# Interface replacements in a minibinder against L-fucose mutarotase

The target was L-fucose mutarotase from Cytophagales.

Target sequence: MQAFLLICDLKDEPEAIQAYVECHKTVAPEILESIRVAGVIRMSIYRWRNRLSMILEAEDDFSFEKKAKLDNANPKVQEWEAFLGQFKTNLPGTPANWRWALCEKIFEFKV

Starting binder sequence: NYYSSLGEMFFIKPDMLLLAKIMLLMAVREVRKSPKKVARAKALAEKYRKLIEAAKDDKEADVYLMEFFYRLRALVDSKKD

Folding the sequences together gives this model.
């Protein structure tokens, strides 16, 4: 099992934040299936102000490249991501890039 | 079924009209220096507000919201006034 943390920024506007949260009250079954098919076991999105954090837990053979290939071939996923993209902005101090950024793990405690 | 109704009340579906309103607000803000594009964006939003309100179910309303998104984006990104 693999675990990842990703971050993304919403536009720092109350309306954009409200719309993004509203969109996730109910997510279409086709989108949920696309996540499952890619080998994702659990996906949780958290928000602090305009910053999003995603915790993604996946099977051992999961890769972001494999998920990207599946998503690129899925019109429903492409439409959904384009729609959500209108509420996103680039991370501070980076080029214009509204994609999810993978975080580096710098510490882990295990029992 | 009373329990079924209560269960449905706890799962709030996205407010398509609210989303359309926000999309218009953001688009108008983006093209505010073009009165022609502002007027076109408002007209487009009114058309889709009516379509969403008259939609027979949530699936049809979602189709209209997605159509509004793509047409609104094309308008905003157009080089024409």
């Amino acid at each position: 099992m693999q675990a990842f943390l990703l971050i993304c920024d919403l536009k720092d506007e109350p309306e954009a934040i409200q719309a993004y949260v509203e969109c996730h009250k109910t997510v279409a079954p086709e989108i949920l299936e696309s996540i499952r098919v890619a080998g994702v076991i659990r996906m949780s999105i958290y928000r602090w102000r305009n910053r999003l954090s995603m915790i993604l837990e996946a099977e051992d053979d999961f890769s972001f490249e494999k998920k990207a290939k599946l998503d690129n071939a899925n019109p429903k996923v492409q439409e959904w991501e384009a729609f959500l993209g209108q509420f996103k902005t680039n991370l501070p101090g980076t080029p214009a890039n509204w994609r999810w950024a993978l975080c580096e793990k710098i510490f882990e405690f295990k029992v | 079924n009373y329990y079924s109704s209560l269960g449905e009340m706890f799962f709030i579906k996205p407010d398509m009209l609210l989303l359309a309103k926000i999309m218009l607000l953001m688009a108008v803000r983006e093209v505010r220096k073009s009165p022609k594009k502002v007027a076109r964006a408002k007209a487009l939003a009114e058309k889709y507000r009516k379509l969403i309100e008259a939609a027979k179910d949530d699936k049809e309303a979602d189709v209209y919201l997605m159509e509004f998104f793509y047409r609104l984006r094309a308008l905003v990104d157009s080089k024409k006034d």

All structures and all gains or losses in binding described here were computational predictions, and none was checked by experiment.

1. R29→Y, in the binder's first helix, scored far below the starting design, which remained the parent (the best design so far, from which each variant was made). The arginine had formed salt bridges with the target's E13 and E15, and with tyrosine there the binder could not be placed reliably. A neutral ring was probably a poor substitute for a long, positive side chain between two carboxylates.

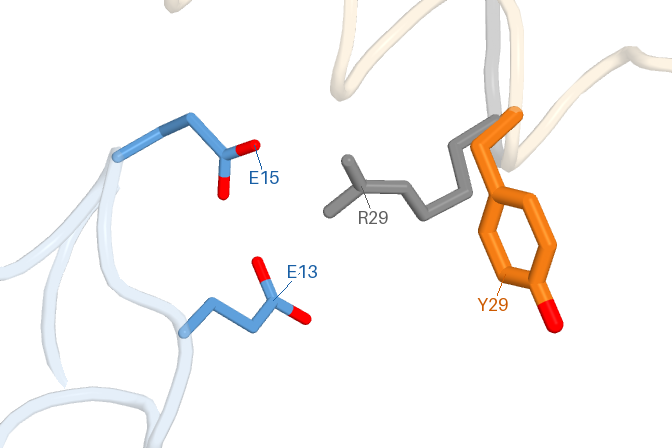
R29→Y laid onto the parent's pose beside target E13 and E15, with the old side chain in gray, the new one in orange and target residues in blue. In every panel, a dashed line is a polar contact in that particular model; the discussion ignores those that don't recur across predictions.

2. I12→W, in the loop before the first helix, left predicted affinity about the same and was not kept. Tryptophan lay against the target's K25, as isoleucine had, and added a backbone hydrogen bond to target T26. The site seemed to have room for a large ring without rewarding it.

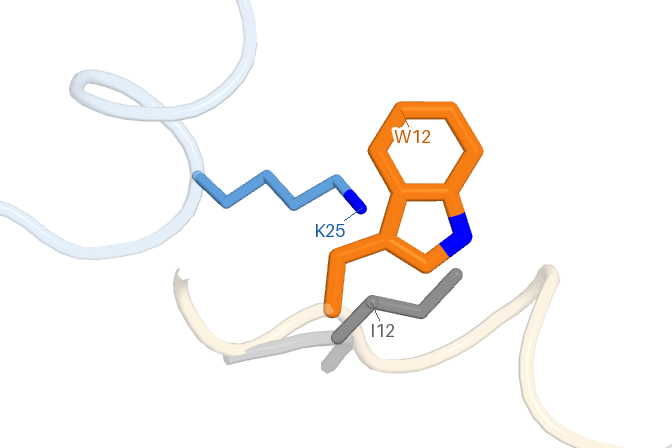
I12→W beside target K25.

3. Together, I12→M, L18→I and M66→Q were computed to be strongly unfavorable, so the parent stood. Binder I12 had rested on target K25, L18 had only grazed target Q18 and E22, and M66, in the third helix, had leaned on target F83. The variant gave no dependable binding geometry. A polar amide beside the F83 ring was a plausible cause, but the three effects could not be separated.

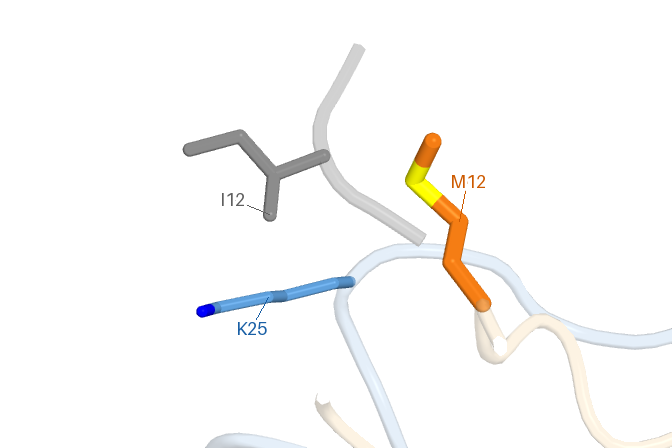
I12→M overlaid on the parent's pose, with target K25.

4. The variant carrying D15→P, L25→Q and M66→D underperformed the parent by a wide margin in silico and was dropped. In the parent, D15 had made a backbone hydrogen bond with target E22, while L25 and M66 lay against target E15 and F83, respectively. No trustworthy complex emerged for the variant. Proline restricts the backbone and cannot donate a hydrogen bond, and aspartate is costly to bury against an aromatic ring, so either might have contributed.

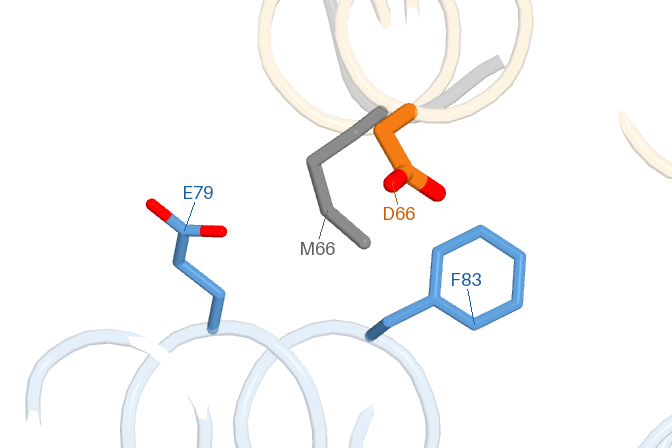
M66→D overlaid on the parent's pose, with target E79 and F83.

5. With I22→V alone, predicted affinity fell steeply, and isoleucine stayed. It had nestled among the target's E15, Q18 and A19, whereas the valine variant had no well-defined placement. Valine is similarly branched and hydrophobic but one carbon smaller, which suggested that this position needed enough reach to fill the space against the target helix.

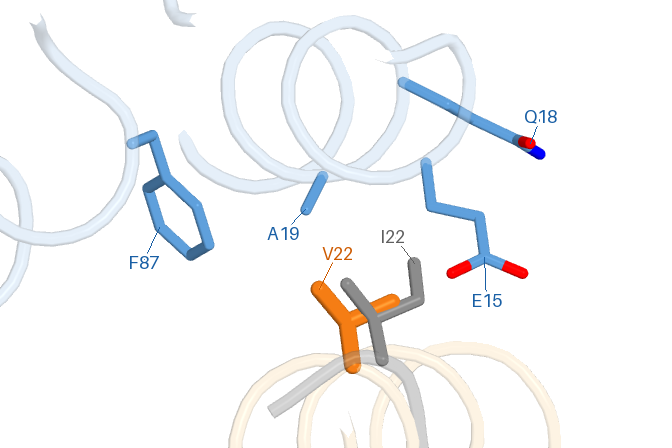
I22→V with target E15, Q18, A19 and F87.

6. D15→Q scored far above the parent and became the new parent. Aspartate had offered only a backbone hydrogen bond with target E22; glutamine lay along that residue and hydrogen-bonded to both its backbone and its side chain. A longer, neutral amide probably relieved repulsion between two acids while supplying a donor that could reach. The binder also shifted, bringing its F10 against target K76 and W80 and its F11 against target C23, although its L19 lost contact with E22. Some of the gain may have come from this better-seated loop.

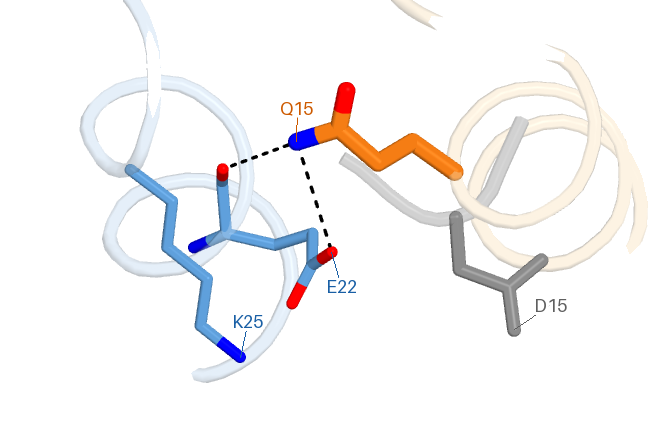
D15→Q with target E22 and K25.

7. The combination of L19→V, M26→L and L65→Y was predicted to be severely damaging and was set aside. Binder L19 had covered target A19, C23 and F83, M26 had reached target K11, A16 and F87, and L65 had also met F83. The new side chains could not be assessed because the variant's placement was uncertain. Shortening two hydrophobic residues and enlarging a third may have spoiled a close fit, though no single replacement could be blamed.

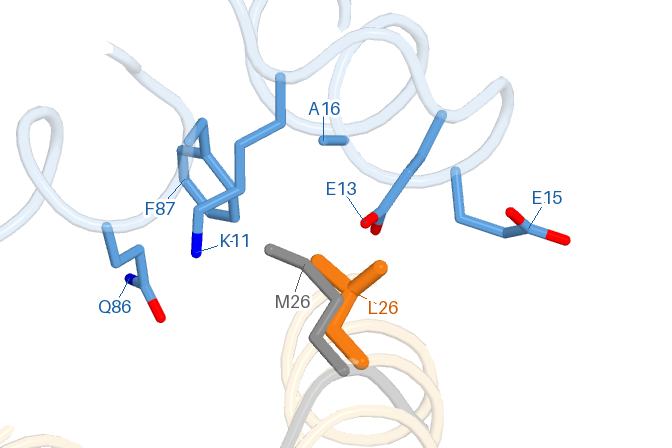
M26→L among target K11, E13, E15, A16, Q86 and F87.

8. E8→M, Q15→R and L19→H together scored far below the parent and were not carried forward. Binder E8 had made a backbone hydrogen bond with target K76 while sitting near the like charge of target E30. Q15 had held target E22, and L19 had occupied the patch formed by target A19, C23 and F83. With no reliable model of the complex, the cause was open, but polar histidine on that nonpolar patch and the loss of the glutamine were both reasonable suspects.

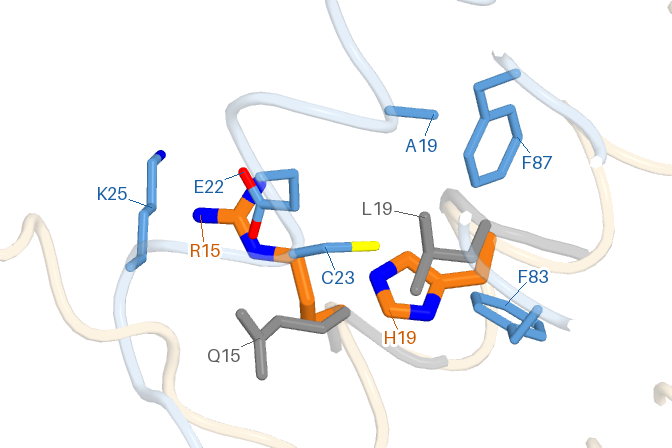
L19→H and Q15→R laid onto the parent's pose, with target A19, E22, C23, K25, F83 and F87.

9. Q15→W was computed to be highly unfavorable, and the parent kept its glutamine. The hydrogen bonds to target E22 disappeared, and tryptophan only skimmed E22 and nearby T26. Extra bulk apparently could not stand in for a well-placed amide.

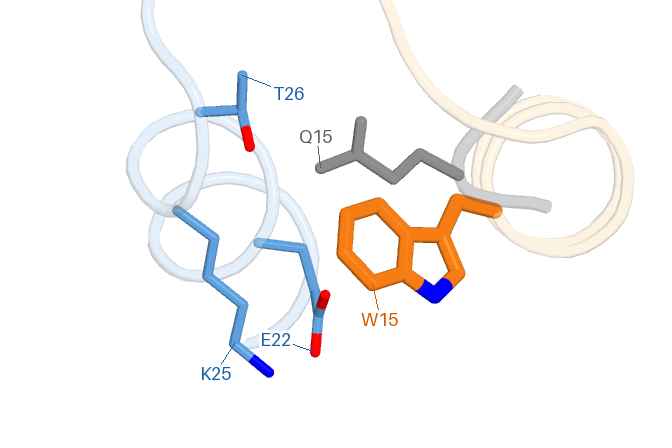
Q15→W with target E22, K25 and T26.

10. After L25→K, predicted affinity rose, and this variant became the parent. Leucine had no longer held a consistent target contact in the shifted pose, whereas lysine lay against target E15 and formed a salt bridge with it. Lysine likely suited this acidic spot because it combines a hydrocarbon stem with a positive tip.

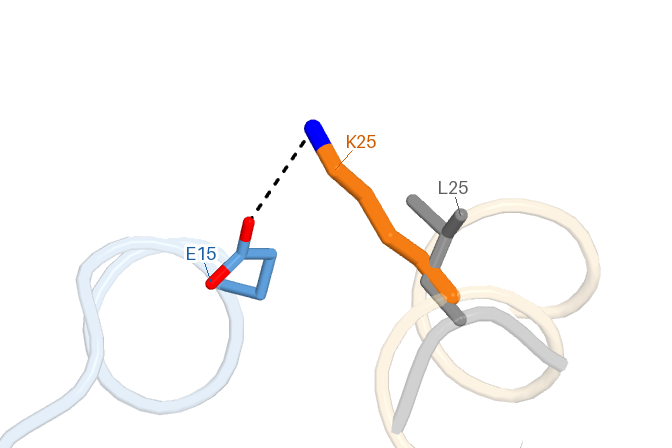
L25→K beside target E15.

11. Q15→N greatly underperformed the parent in silico and was discarded. Glutamine had rested on target E22 and hydrogen-bonded to its backbone, but asparagine hardly reached that residue. Because the two share an amide and differ by one methylene, the comparison pointed to length as well as chemistry at this position.

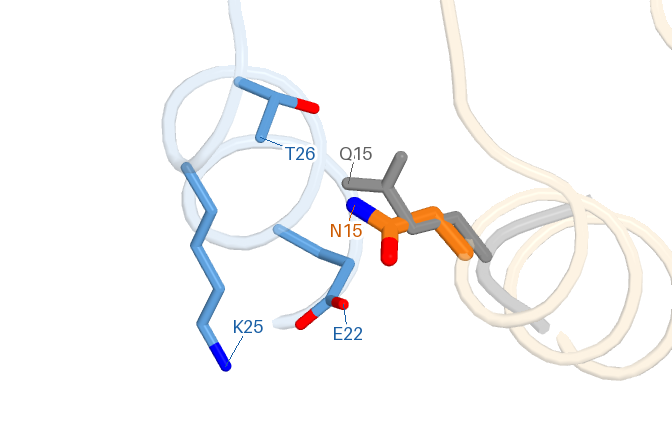
Q15→N with target E22, K25 and T26.

12. E8→F, M9→P and I22→L were jointly predicted to be advantageous, and all three passed into the new parent. Binder F8 kept the backbone hydrogen bond with target K76, added one with target E30, and settled against P29 and E30. P9, like the methionine before it, only brushed target A28 and K76, and L22 met the same target residues as isoleucine had. Elsewhere, binder L19 regained target E22 and M23 gained target F87, while binder K25 lost its salt bridge. Removing an acid near E30 or stiffening the loop with proline might have helped, but no replacement was tested alone.

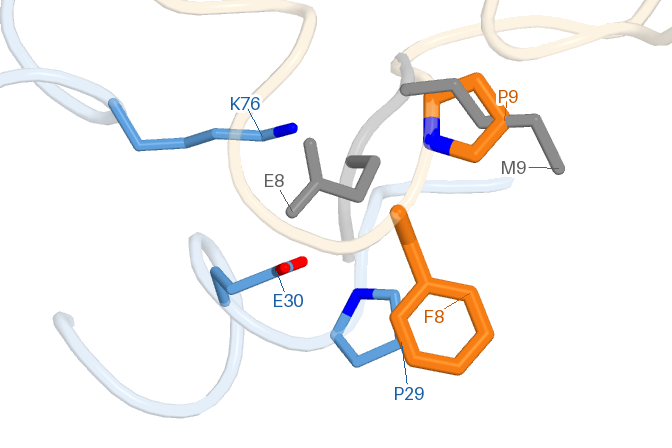
E8→F and M9→P with target P29, E30 and K76.

13. Y3→L, F8→S and K25→L together scored about level with the parent, which was retained. Where tyrosine had scarcely met target E79, L3 made a backbone hydrogen bond with it and touched target P75; binder S4 also gained a backbone bond with E79. S8 gave up the ring's contacts but kept both backbone bonds and added a hydrogen bond to target E30. L25 lay against target E15 just as lysine had. Gains and losses may have cancelled, or the lysine may have mattered less once its salt bridge was gone.

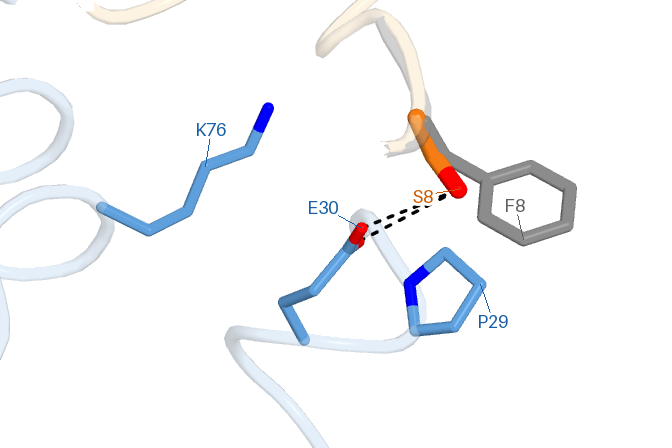
F8→S with target P29, E30 and K76.

14. F8→P was predicted to be tolerated, with no clear change, and was not adopted. Proline kept contact with target E30 and the backbone hydrogen bond with target K76, but lost target P29 and the backbone bond with E30. This single replacement suggested that the aromatic ring was dispensable, despite the contacts it made.

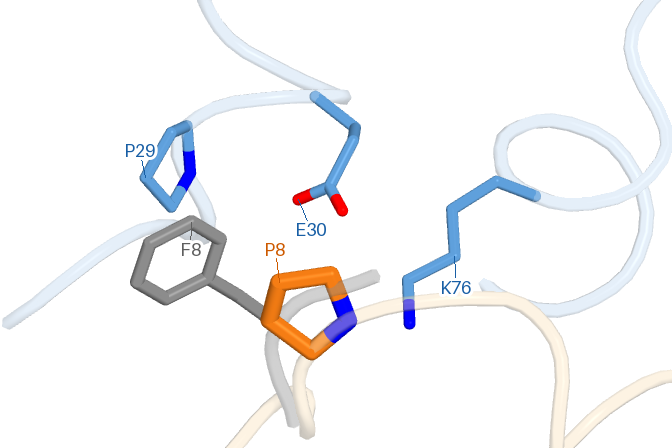
F8→P with target P29, E30 and K76.

15. With Y3→S, F8→S and F69→Y, predicted affinity hardly moved, and the parent was unchanged. Binder S3 turned a glancing contact with target E79 into a hydrogen bond, S4 gained a backbone bond there, and S8 again traded ring contacts for a hydrogen bond to target E30. Y69 preserved phenylalanine's contacts with target A82, F83 and Q86 and bonded to the A82 backbone. The added hydrogen bonds brought no net benefit, perhaps because polar groups must give up similar bonds to water on binding.

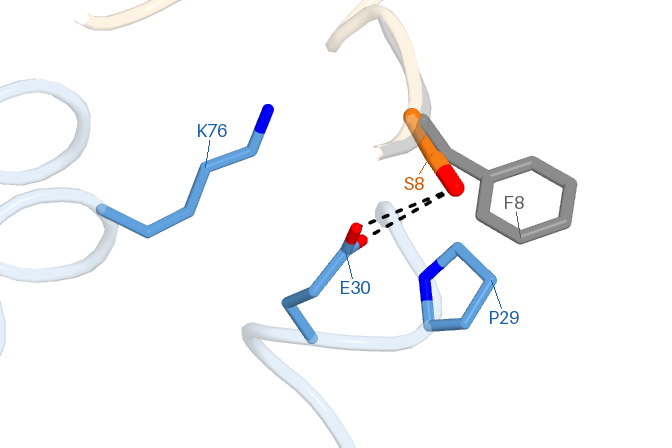
F8→S in this variant, beside target P29, E30 and K76.

16. M23→I performed on a par with the parent in silico, so methionine stayed. Both side chains sat against target F83, Q86 and F87. This largely aromatic patch appeared to accept either a flexible or a branched hydrophobic residue from this position.

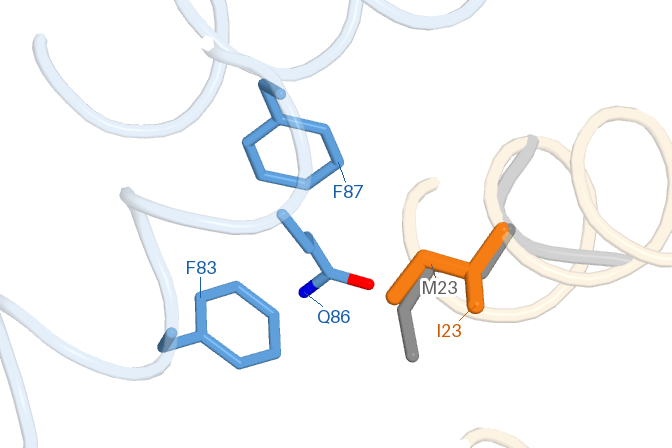
M23→I with target F83, Q86 and F87.

17. F10→G scored below the parent and was not kept. The ring had fitted among target I31, K76, E79 and W80, whereas glycine made only a backbone hydrogen bond with target T26. Binder Q15 also picked up T26, but F8 lost its contacts against target P29 and E30 and its backbone bond with K76. F10 therefore seemed to anchor the surrounding loop, which glycine's flexibility may have loosened further.

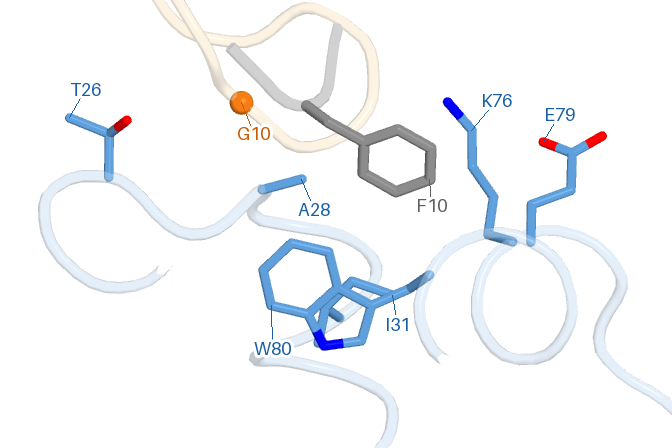
F10→G with target T26, A28, I31, K76, E79 and W80.

18. F11→R, L22→Q and L65→F were together computed to be very unfavorable, leaving the parent in place. Binder F11 had lain against target C23, W80 and F83, but arginine only grazed W80. Q22 kept target E15 and hydrogen-bonded to Q18 but lost A19, while F65 met target F83 as leucine had. The binder shifted, and its F8 lost the same contacts as in variant 17, although its F10, Q15 and R29 gained contacts with target A28, T26 and E13, respectively. Lost hydrophobic contact at positions 11 and 22 was the likeliest explanation, though neither replacement was isolated.

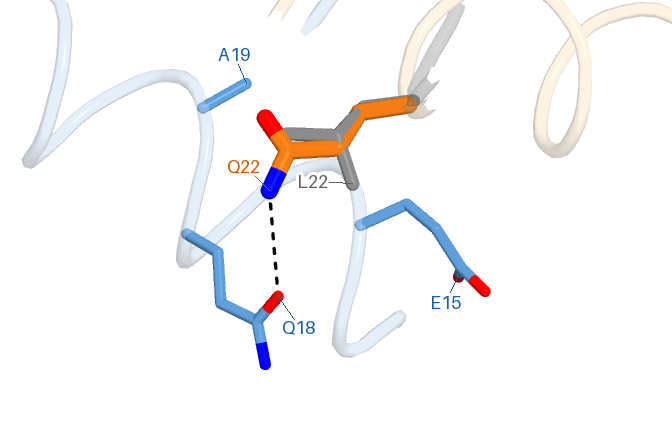
L22→Q with target E15, Q18 and A19.

The best design overall was variant 12, which differed from the start by E8→F, M9→P, D15→Q, I22→L and L25→K. It scored far above the starting design, and its interface was predicted with confidence.

Final binder sequence: NYYSSLGFPFFIKPQMLLLAKLMLKMAVREVRKSPKKVARAKALAEKYRKLIEAAKDDKEADVYLMEFFYRLRALVDSKKD

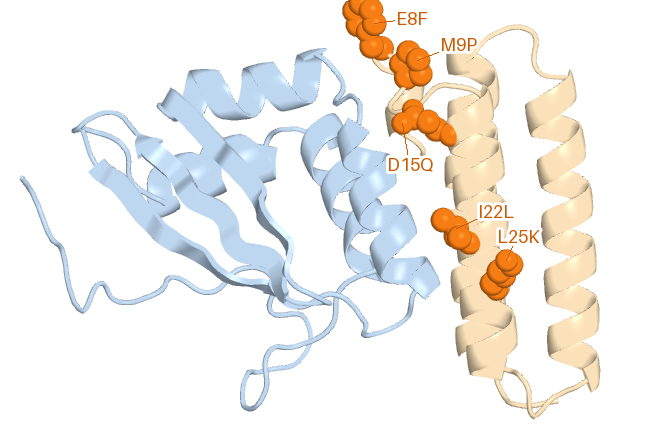
The whole final complex, with the target in pale blue, the binder in pale orange and the side chains that differ from the start as orange spheres.

Against this target, the predictions favored a hydrophobic center flanked by well-placed polar residues. In the binder's loop, F10 and F11 supplied aromatic rings around target W80. From the helices, binder L19, M23, M26, L65, M66 and F69 covered the surface around target F83 and F87, although most were changed only in combinations, so their individual weights remained uncertain. Binder position 22 did best with isoleucine or leucine against target E15, Q18 and A19.

The clearest polar preferences were glutamine at binder position 15, long enough to hydrogen-bond to target E22, and arginine at 29, facing target E13 and E15. Lysine at binder position 25 helped when introduced but seemed less important later. Binder positions 3, 8 and 12 accepted quite different side chains, and 23 accepted isoleucine.

The predictions argued against aspartate, asparagine or tryptophan at binder position 15, valine at 22, tyrosine at 29 and glycine at 10. They also disfavored every combination that put a polar or charged residue at the hydrophobic positions 11, 19, 22 or 66.